The target was lactoylglutathione lyase from Lactococcus.

Target sequence: MITLNVNSLVNAEIFWKTLGLEDEIALNEAPESVPQNLAVEVKHLKEIYDKVVDLGLALSPITATADHRQLFSFVGPEGNLFILIEQEQK

Starting nanobody, numbered sequentially along the chain: DVQLVESGGGSVQAGGSLRLSCAASGKTSSLYIMGWFRQAPGKEREGVAAGWTDIPVTYYADSVKGRFTVSLDNAENTVYLQMNSLKPEDTALYYCAATSKANRNNGNVDDYDYWGQGTQVTVSS

Modelled complex:
Amino acid sequence: MITLNVNSLVNAEIFWKTLGLEDEIALNEAPESVPQNLAVEVKHLKEIYDKVVDLGLALSPITATADHRQLFSFVGPEGNLFILIEQEQK
Amino acid sequence: DVQLVESGGGSVQAGGSLRLSCAASGKTSSLYIMGWFRQAPGKEREGVAAGWTDIPVTYYADSVKGRFTVSLDNAENTVYLQMNSLKPEDTALYYCAATSKANRNNGNVDDYDYWGQGTQVTVSS
Repeated sequence: MITLNVNSLVNAEIFWKTLGLEDEIALNEAPESVPQNLAVEVKHLKEIYDKVVDLGLALSPITATADHRQLFSFVGPEGNLFILIEQEQK
Repeated sequence: DVQLVESGGGSVQAGGSLRLSCAASGKTSSLYIMGWFRQAPGKEREGVAAGWTDIPVTYYADSVKGRFTVSLDNAENTVYLQMNSLKPEDTALYYCAATSKANRNNGNVDDYDYWGQGTQVTVSS
């Protein structure tokens, strides 16, 4: 589980729960944290993509890596860059 | 199982340039981020720049944007930091750092698994 530093713990908990990713990201309250770029492997990438669209956040189109895993990026409510990558089925 | 070796530090006058190199050896195919941190006396270690190996993402601290350029040579497992227009405030011990975590946050010093010994950069006015 990867740690994200956030200015508002309450708002961040709501946000990641809305995306269904509360179990993928550990939150640490650290006001005035520096900007972060975060990558997380996720299941159901398209579902999460649609939720981000519904929230009205700035996001990229879905693209693919060289190994054909789908991904997209978006800017979260505190200005951090998130890259979500489809978890490889093993 | 990854070792990082920095080189290229030194002393320059303000406005000068330096290029840092960091070569990785060992299980380098597991690395997802290679980047640079720095620590000035009496200050906490801070992120400077980073490049991602699998996705074309670069990160720069606001204080170095437009002056510093990070680049990766995946064939040589080497990260570079081109530092232009150097200021006395850039004086610090510069560390190469890397993570083998696929789920990663380049802004969190605790997520970096591997560290070099550091190379000193001194900028005189």

All structures and outcomes here were computed rather than measured, with each effect resting on how a structure prediction model scored the interface.

## Mutant 1: position 103

Changing the nanobody's asparagine 103 to histidine gave a mutant far inferior to the starting design by the score. This CDR3 asparagine had rested against the target's Val40 and hydrogen-bonded to the backbone of Glu41. The mutant had no reliable pose, perhaps because a ring fitted poorly so near the target's backbone.

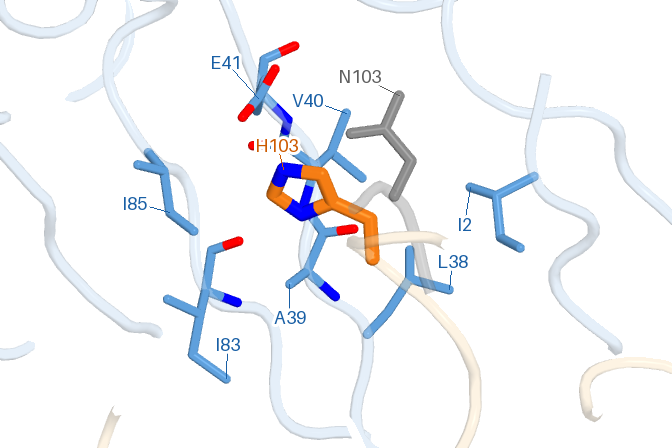
Asparagine 103 to histidine, overlaid on the earlier pose near the target's Val40 and Glu41, with the old side chain gray, the new one orange and target residues blue. Each close-up shows one of several predicted models, with close polar atoms joined by dashes; the discussion ignores those that don't recur across predictions.

## Mutant 2: positions 102 and 105

Alanine 102 to histidine plus asparagine 105 to serine came out far behind in the prediction. Ala102 had only grazed the target, but Asn105 had packed against the target's Ile2, Gln36 and Leu38 and hydrogen-bonded to Gln36 and the Thr3 backbone. Serine may have been too short to replace it, though the model offered no dependable complex to check.

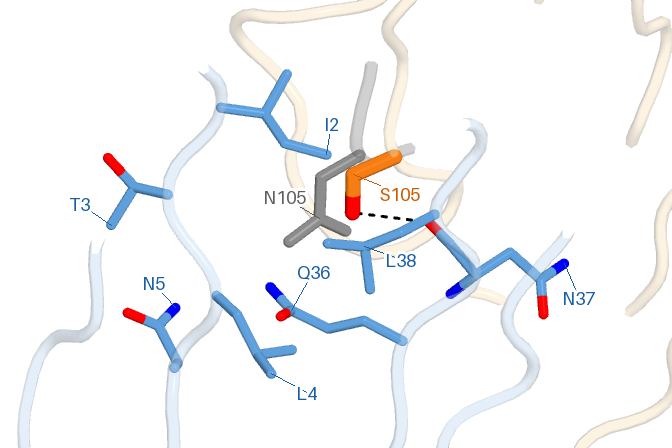
Asparagine 105 to serine, with the target's Ile2, Thr3, Gln36 and Leu38.

## Mutant 3: positions 59 and 107

With tyrosine 59 to asparagine and glycine 107 to valine, the design was inferior by the score. Tyr59 in CDR2 had brushed the target's Pro35 and Asn37, and Gly107 its Gln36. Such light contacts did not explain the result, and the mutant's placement was uncertain.

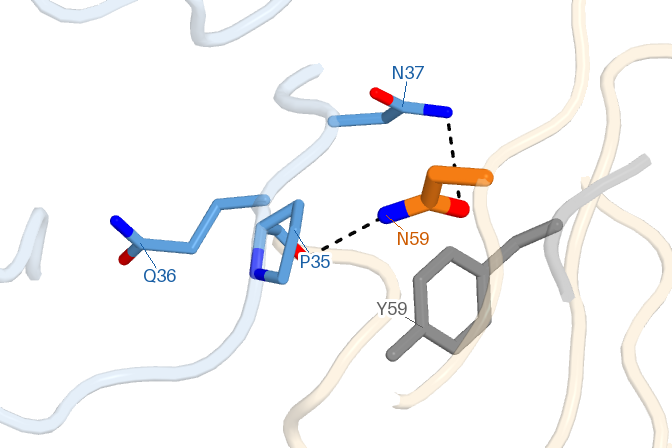
Tyrosine 59 to asparagine, beside the target's Pro35, Gln36 and Asn37.

## Mutant 4: positions 58 and 111

Threonine 58 to leucine and aspartate 111 to asparagine together fell far behind in the prediction. Thr58 had sat at the fringe of the target's Asn37, while Asp111 had leaned on its Ile2. The model could not place this mutant convincingly, leaving the cause open.

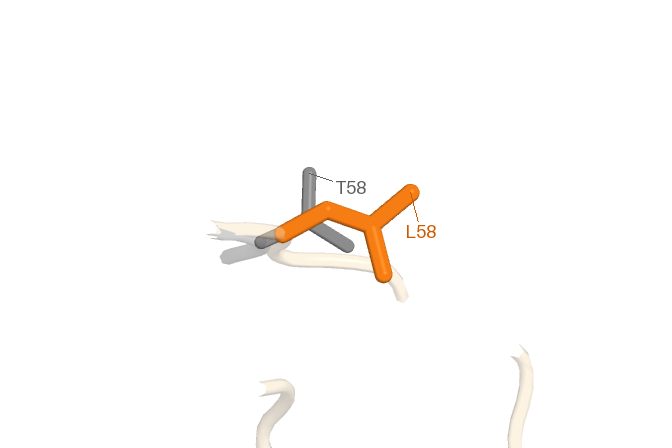
Threonine 58 to leucine, overlaid on the earlier pose, with no target residue close enough to draw.

## Mutant 5: position 59

Tyrosine 59 to methionine was far superior by the score and became the best design so far. Where tyrosine had skimmed the target's Pro35, methionine packed against it, suggesting that a flexible, nonpolar chain suited the proline ring. The nanobody's Asn106 also traded a hydrogen bond to the target's Asn37 side chain for one to its backbone.

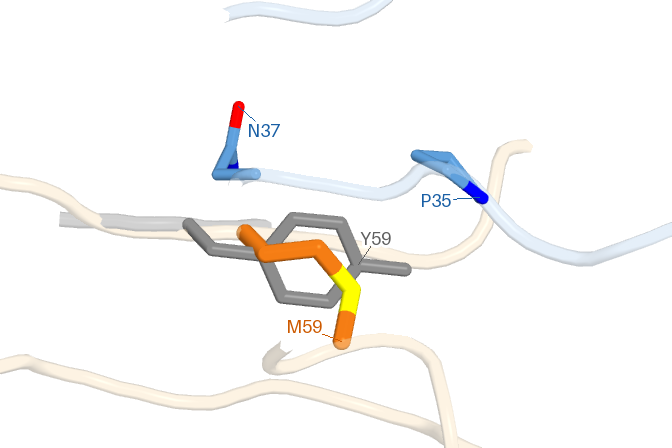
Tyrosine 59 to methionine, beside the target's Pro35 and Asn37.

## Mutant 6: positions 102 and 103

Added to Met59, alanine 102 to isoleucine and asparagine 103 to serine came out ahead in the prediction, and both were kept. Isoleucine packed against the target's Glu41, which alanine had hardly reached, while the small serine preserved the hydrogen bond to that residue's backbone. The nanobody's Asn106 regained its bond to the target's Asn37 side chain. Neither substitution could be credited alone.

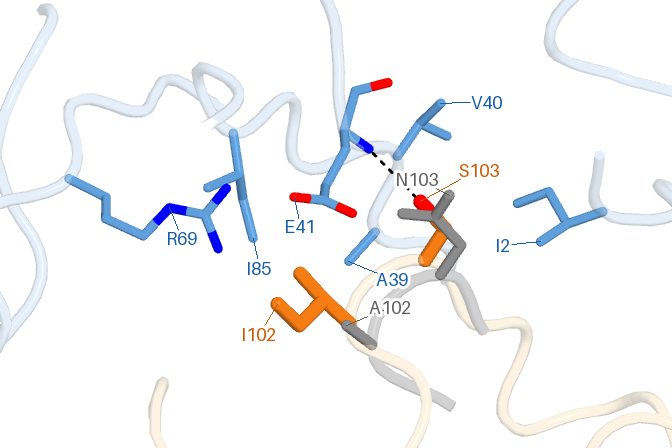
Alanine 102 to isoleucine and asparagine 103 to serine, near the target's Ala39, Val40 and Glu41.

## Mutant 7: positions 55 and 104

Pairing isoleucine 55 to leucine with arginine 104 to phenylalanine proved far inferior by the score to the best design so far. Ile55 had contacted the target's Ile83, and Arg104 had lain against its Ala39, backbone bonded to backbone. Phenylalanine could in principle make that bond too, so side-chain shape or charge may have mattered, but no trustworthy pose emerged.

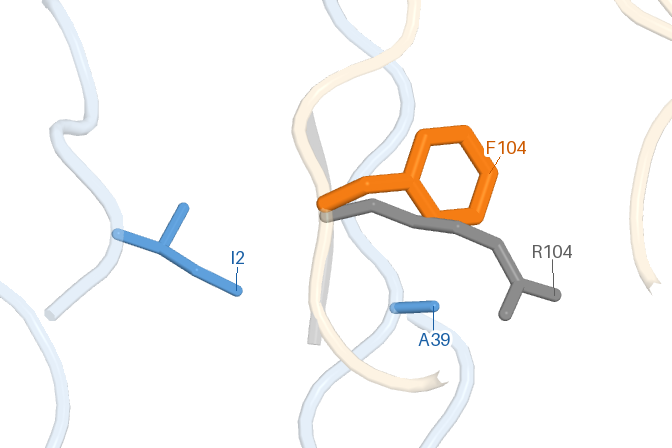
Arginine 104 to phenylalanine, with the target's Ile2 and Ala39.

## Mutant 8: positions 104 and 108

The prediction put arginine 104 to serine with asparagine 108 to aspartate far behind, with no settled arrangement of the chains. Asn108 had only brushed the target's Thr3. Losing arginine's packing on the target's Ala39 was a plausible cause, though the new negative charge could also have contributed.

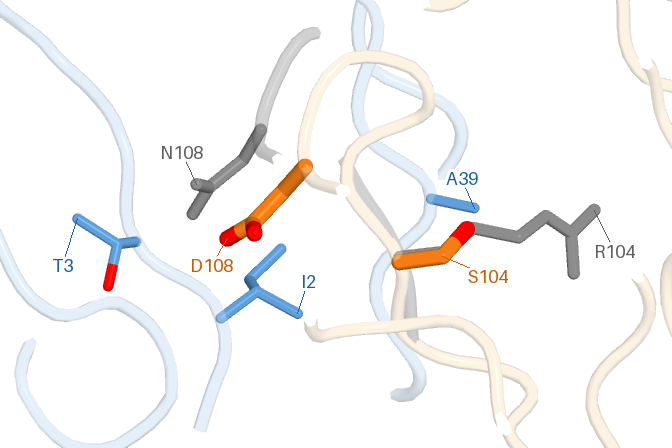
Arginine 104 to serine and asparagine 108 to aspartate, near the target's Ile2, Thr3 and Ala39.

## Mutant 9: positions 55 and 103

Isoleucine 55 to glutamine, combined with serine 103 to lysine, was far inferior by the score. The first put a polar group where a hydrocarbon had met the target's Ile83. The second put a long chain where serine had bonded to the target's Glu41 backbone. Either might explain why the model found no convincing complex.

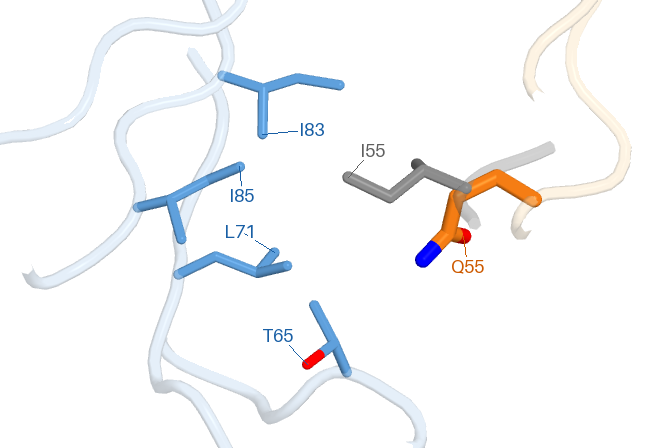
Isoleucine 55 to glutamine, overlaid on the earlier pose near the target's Leu71, Ile83 and Ile85.

## Mutant 10: positions 58 and 102

A mutant carrying threonine 58 to phenylalanine and isoleucine 102 to leucine came out far behind in the prediction. It introduced a bulky ring at a site that had just grazed the target's Asn37, and reshaped the side chain resting on its Glu41. The pose was too uncertain to tell which mattered.

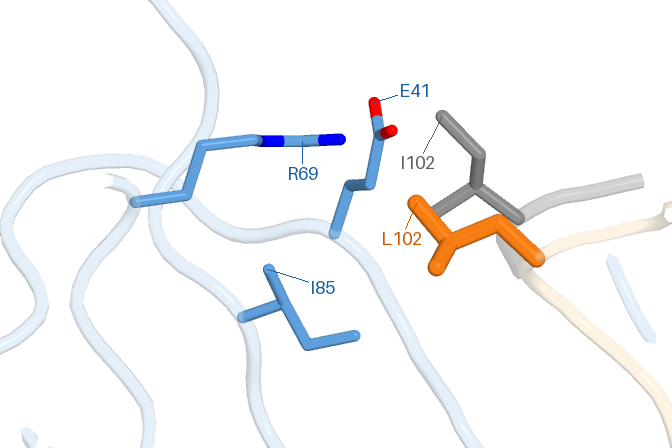
Isoleucine 102 to leucine, with the target's Glu41, Arg69 and Ile85.

## Mutant 11: positions 55 and 106

Isoleucine 55 to leucine with asparagine 106 to aspartate was superior by the score, making this the best design so far. Leucine still packed on the target's Ile83, and aspartate, shaped much like asparagine, retained the packing and hydrogen bonds at its Asn37.

The gains appeared elsewhere: the nanobody's Val57 met the target's Leu81, its Thr58 backbone bonded to Asn37, and its Asn105 packed against Ile2 again. The loops may have settled more snugly. Leucine's tolerance here also pointed to Phe104 as the likelier problem in mutant 7.

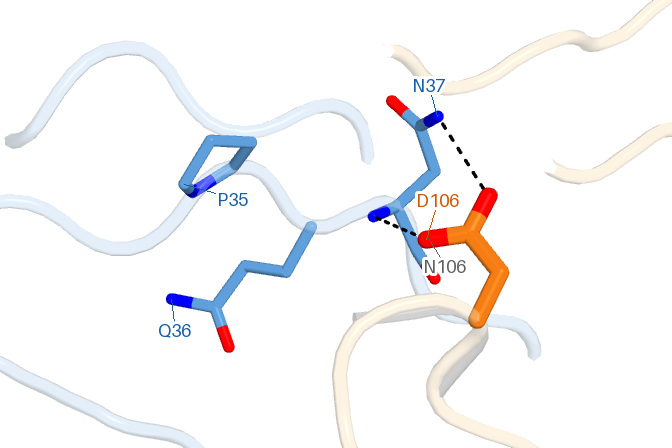
Asparagine 106 to aspartate, beside the target's Pro35, Gln36 and Asn37.

## Mutant 12: positions 105 and 111

Asparagine 105 to valine and aspartate 111 to proline left the design far behind in the prediction, without a credible pose. Valine's side chain could not reproduce asparagine's hydrogen bonds to the target's Thr3 and Gln36. Asp111 had by then scarcely reached the target's Ile2, but proline might have distorted CDR3.

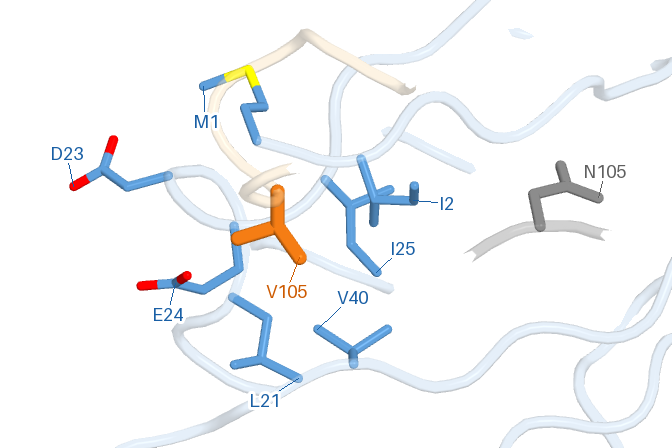
Asparagine 105 to valine, overlaid on the earlier pose, with target residues including Met1, Ile2 and Val40.

## Mutant 13: position 113

Aspartate 113 to asparagine came out about level in the prediction and was not carried forward. Neither side chain made lasting contact with the target, which probably explained why removing this CDR3 charge mattered so little.

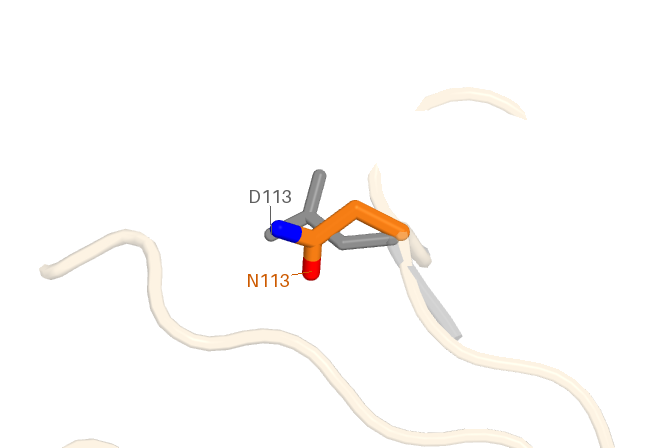
Aspartate 113 to asparagine, with no target residue close enough to draw.

## Mutant 14: positions 58 and 111

By the score, threonine 58 to serine plus aspartate 111 to valine was far inferior. Thr58 had bonded to the target's Asn37 through its backbone, which serine shares, and Asp111 had been marginal at the target's Ile2. These contacts offered no clear reason for the loss of a reliable pose.

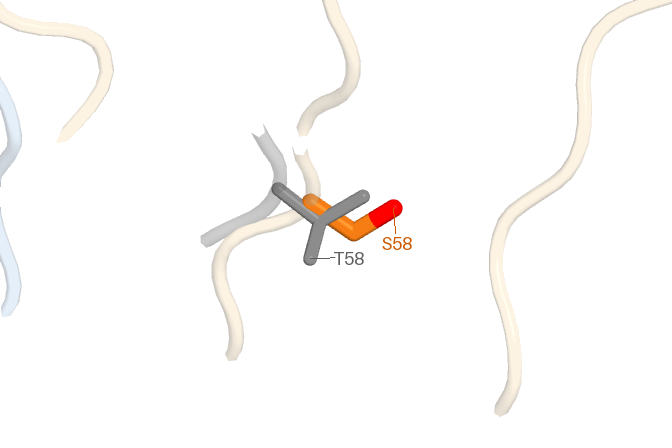
Threonine 58 to serine, overlaid on the earlier pose, with no target residue close enough to draw.

## Mutant 15: positions 103 and 106

Serine 103 to aspartate and aspartate 106 to glutamate finished far behind in the prediction. Asp103 kept the bond to the target's Glu41 backbone and packed on Val40, but brought a negative charge close to that glutamate. The longer Glu106 lost the side-chain bond to the target's Asn37 backbone. Packing on the target's Ile2, Pro35 and Leu81 also disappeared, so repulsion and poorer fit may both have contributed.

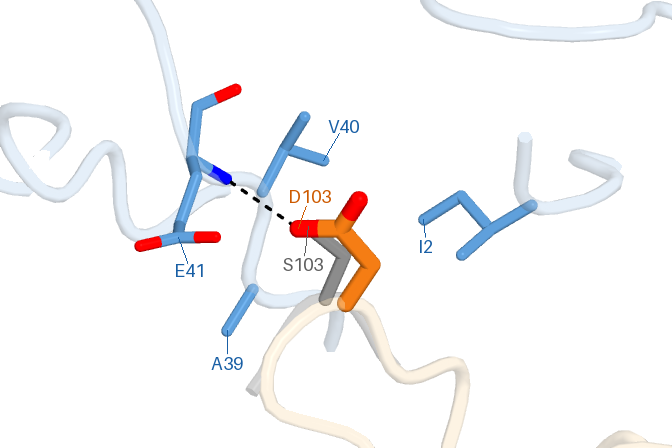
Serine 103 to aspartate, near the target's Ala39, Val40 and Glu41.

## Mutant 16: positions 57 and 59

Valine 57 to isoleucine with methionine 59 to leucine was far inferior by the score. Residue 57 moved from the target's Asn37 and Leu81 to Ile83, and residue 59 from Pro35 to Asn37. The nanobody's Ile102 gained contact with the target's Ile85, but its Trp52 lost Asn37 and Leu38, and its Leu55 lost Ile83. These modest changes of shape apparently shifted CDR2's seating.

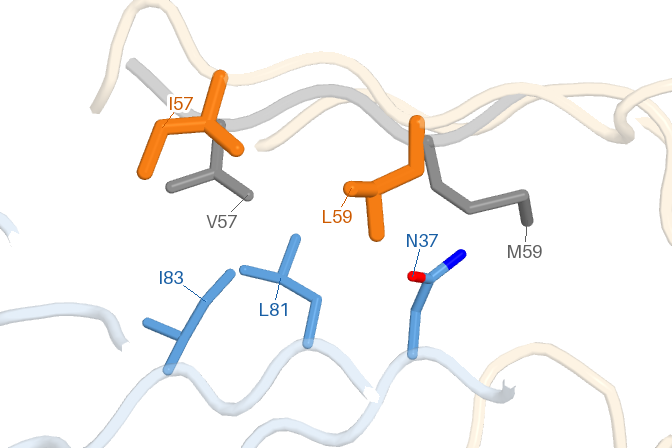
Valine 57 to isoleucine and methionine 59 to leucine, with the earlier binder overlaid on the new pose near the target's Asn37, Leu81 and Ile83.

## What the predictions favored

The best design overall was mutant 11, carrying Leu55, Met59, Ile102, Ser103 and Asp106. It was far superior to the start by the score, with a confidently predicted interface.

Final sequence: DVQLVESGGGSVQAGGSLRLSCAASGKTSSLYIMGWFRQAPGKEREGVAAGWTDLPVTMYADSVKGRFTVSLDNAENTVYLQMNSLKPEDTALYYCAATSKISRNDGNVDDYDYWGQGTQVTVSS

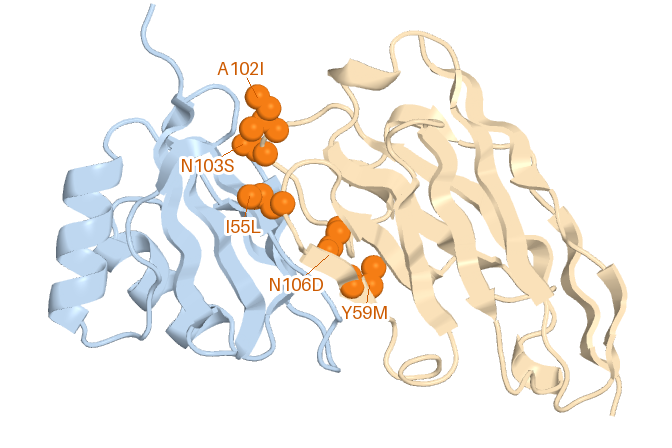
The final complex, with the target pale blue, the nanobody pale orange and the side chains that differ from the start as orange spheres.

The predictions favored a CDR3 running along the target from Gln36 to Glu41. That meant isoleucine at 102 against Glu41, a small neutral hydrogen-bonding residue at 103, and arginine at 104 backbone to backbone with Ala39. Asparagine at 105 bridged to Thr3 and Gln36, and a short polar side chain at 106, aspartate or asparagine, engaged Asn37.

From CDR2, they favored mostly nonpolar packing: Trp52 across the target's Asn37 to Ala39 and Ile83, Leu55 on Ile83, Val57 on Leu81 and Met59 on Pro35, with Thr58 adding a backbone bond.

They disfavored bulk or charge at nanobody position 103, a longer side chain at 106, and replacing Arg104, Asn105, Thr58 or Asp111. Apart from histidine at 103, however, these warnings came from paired substitutions, so blame for any one remained an inference.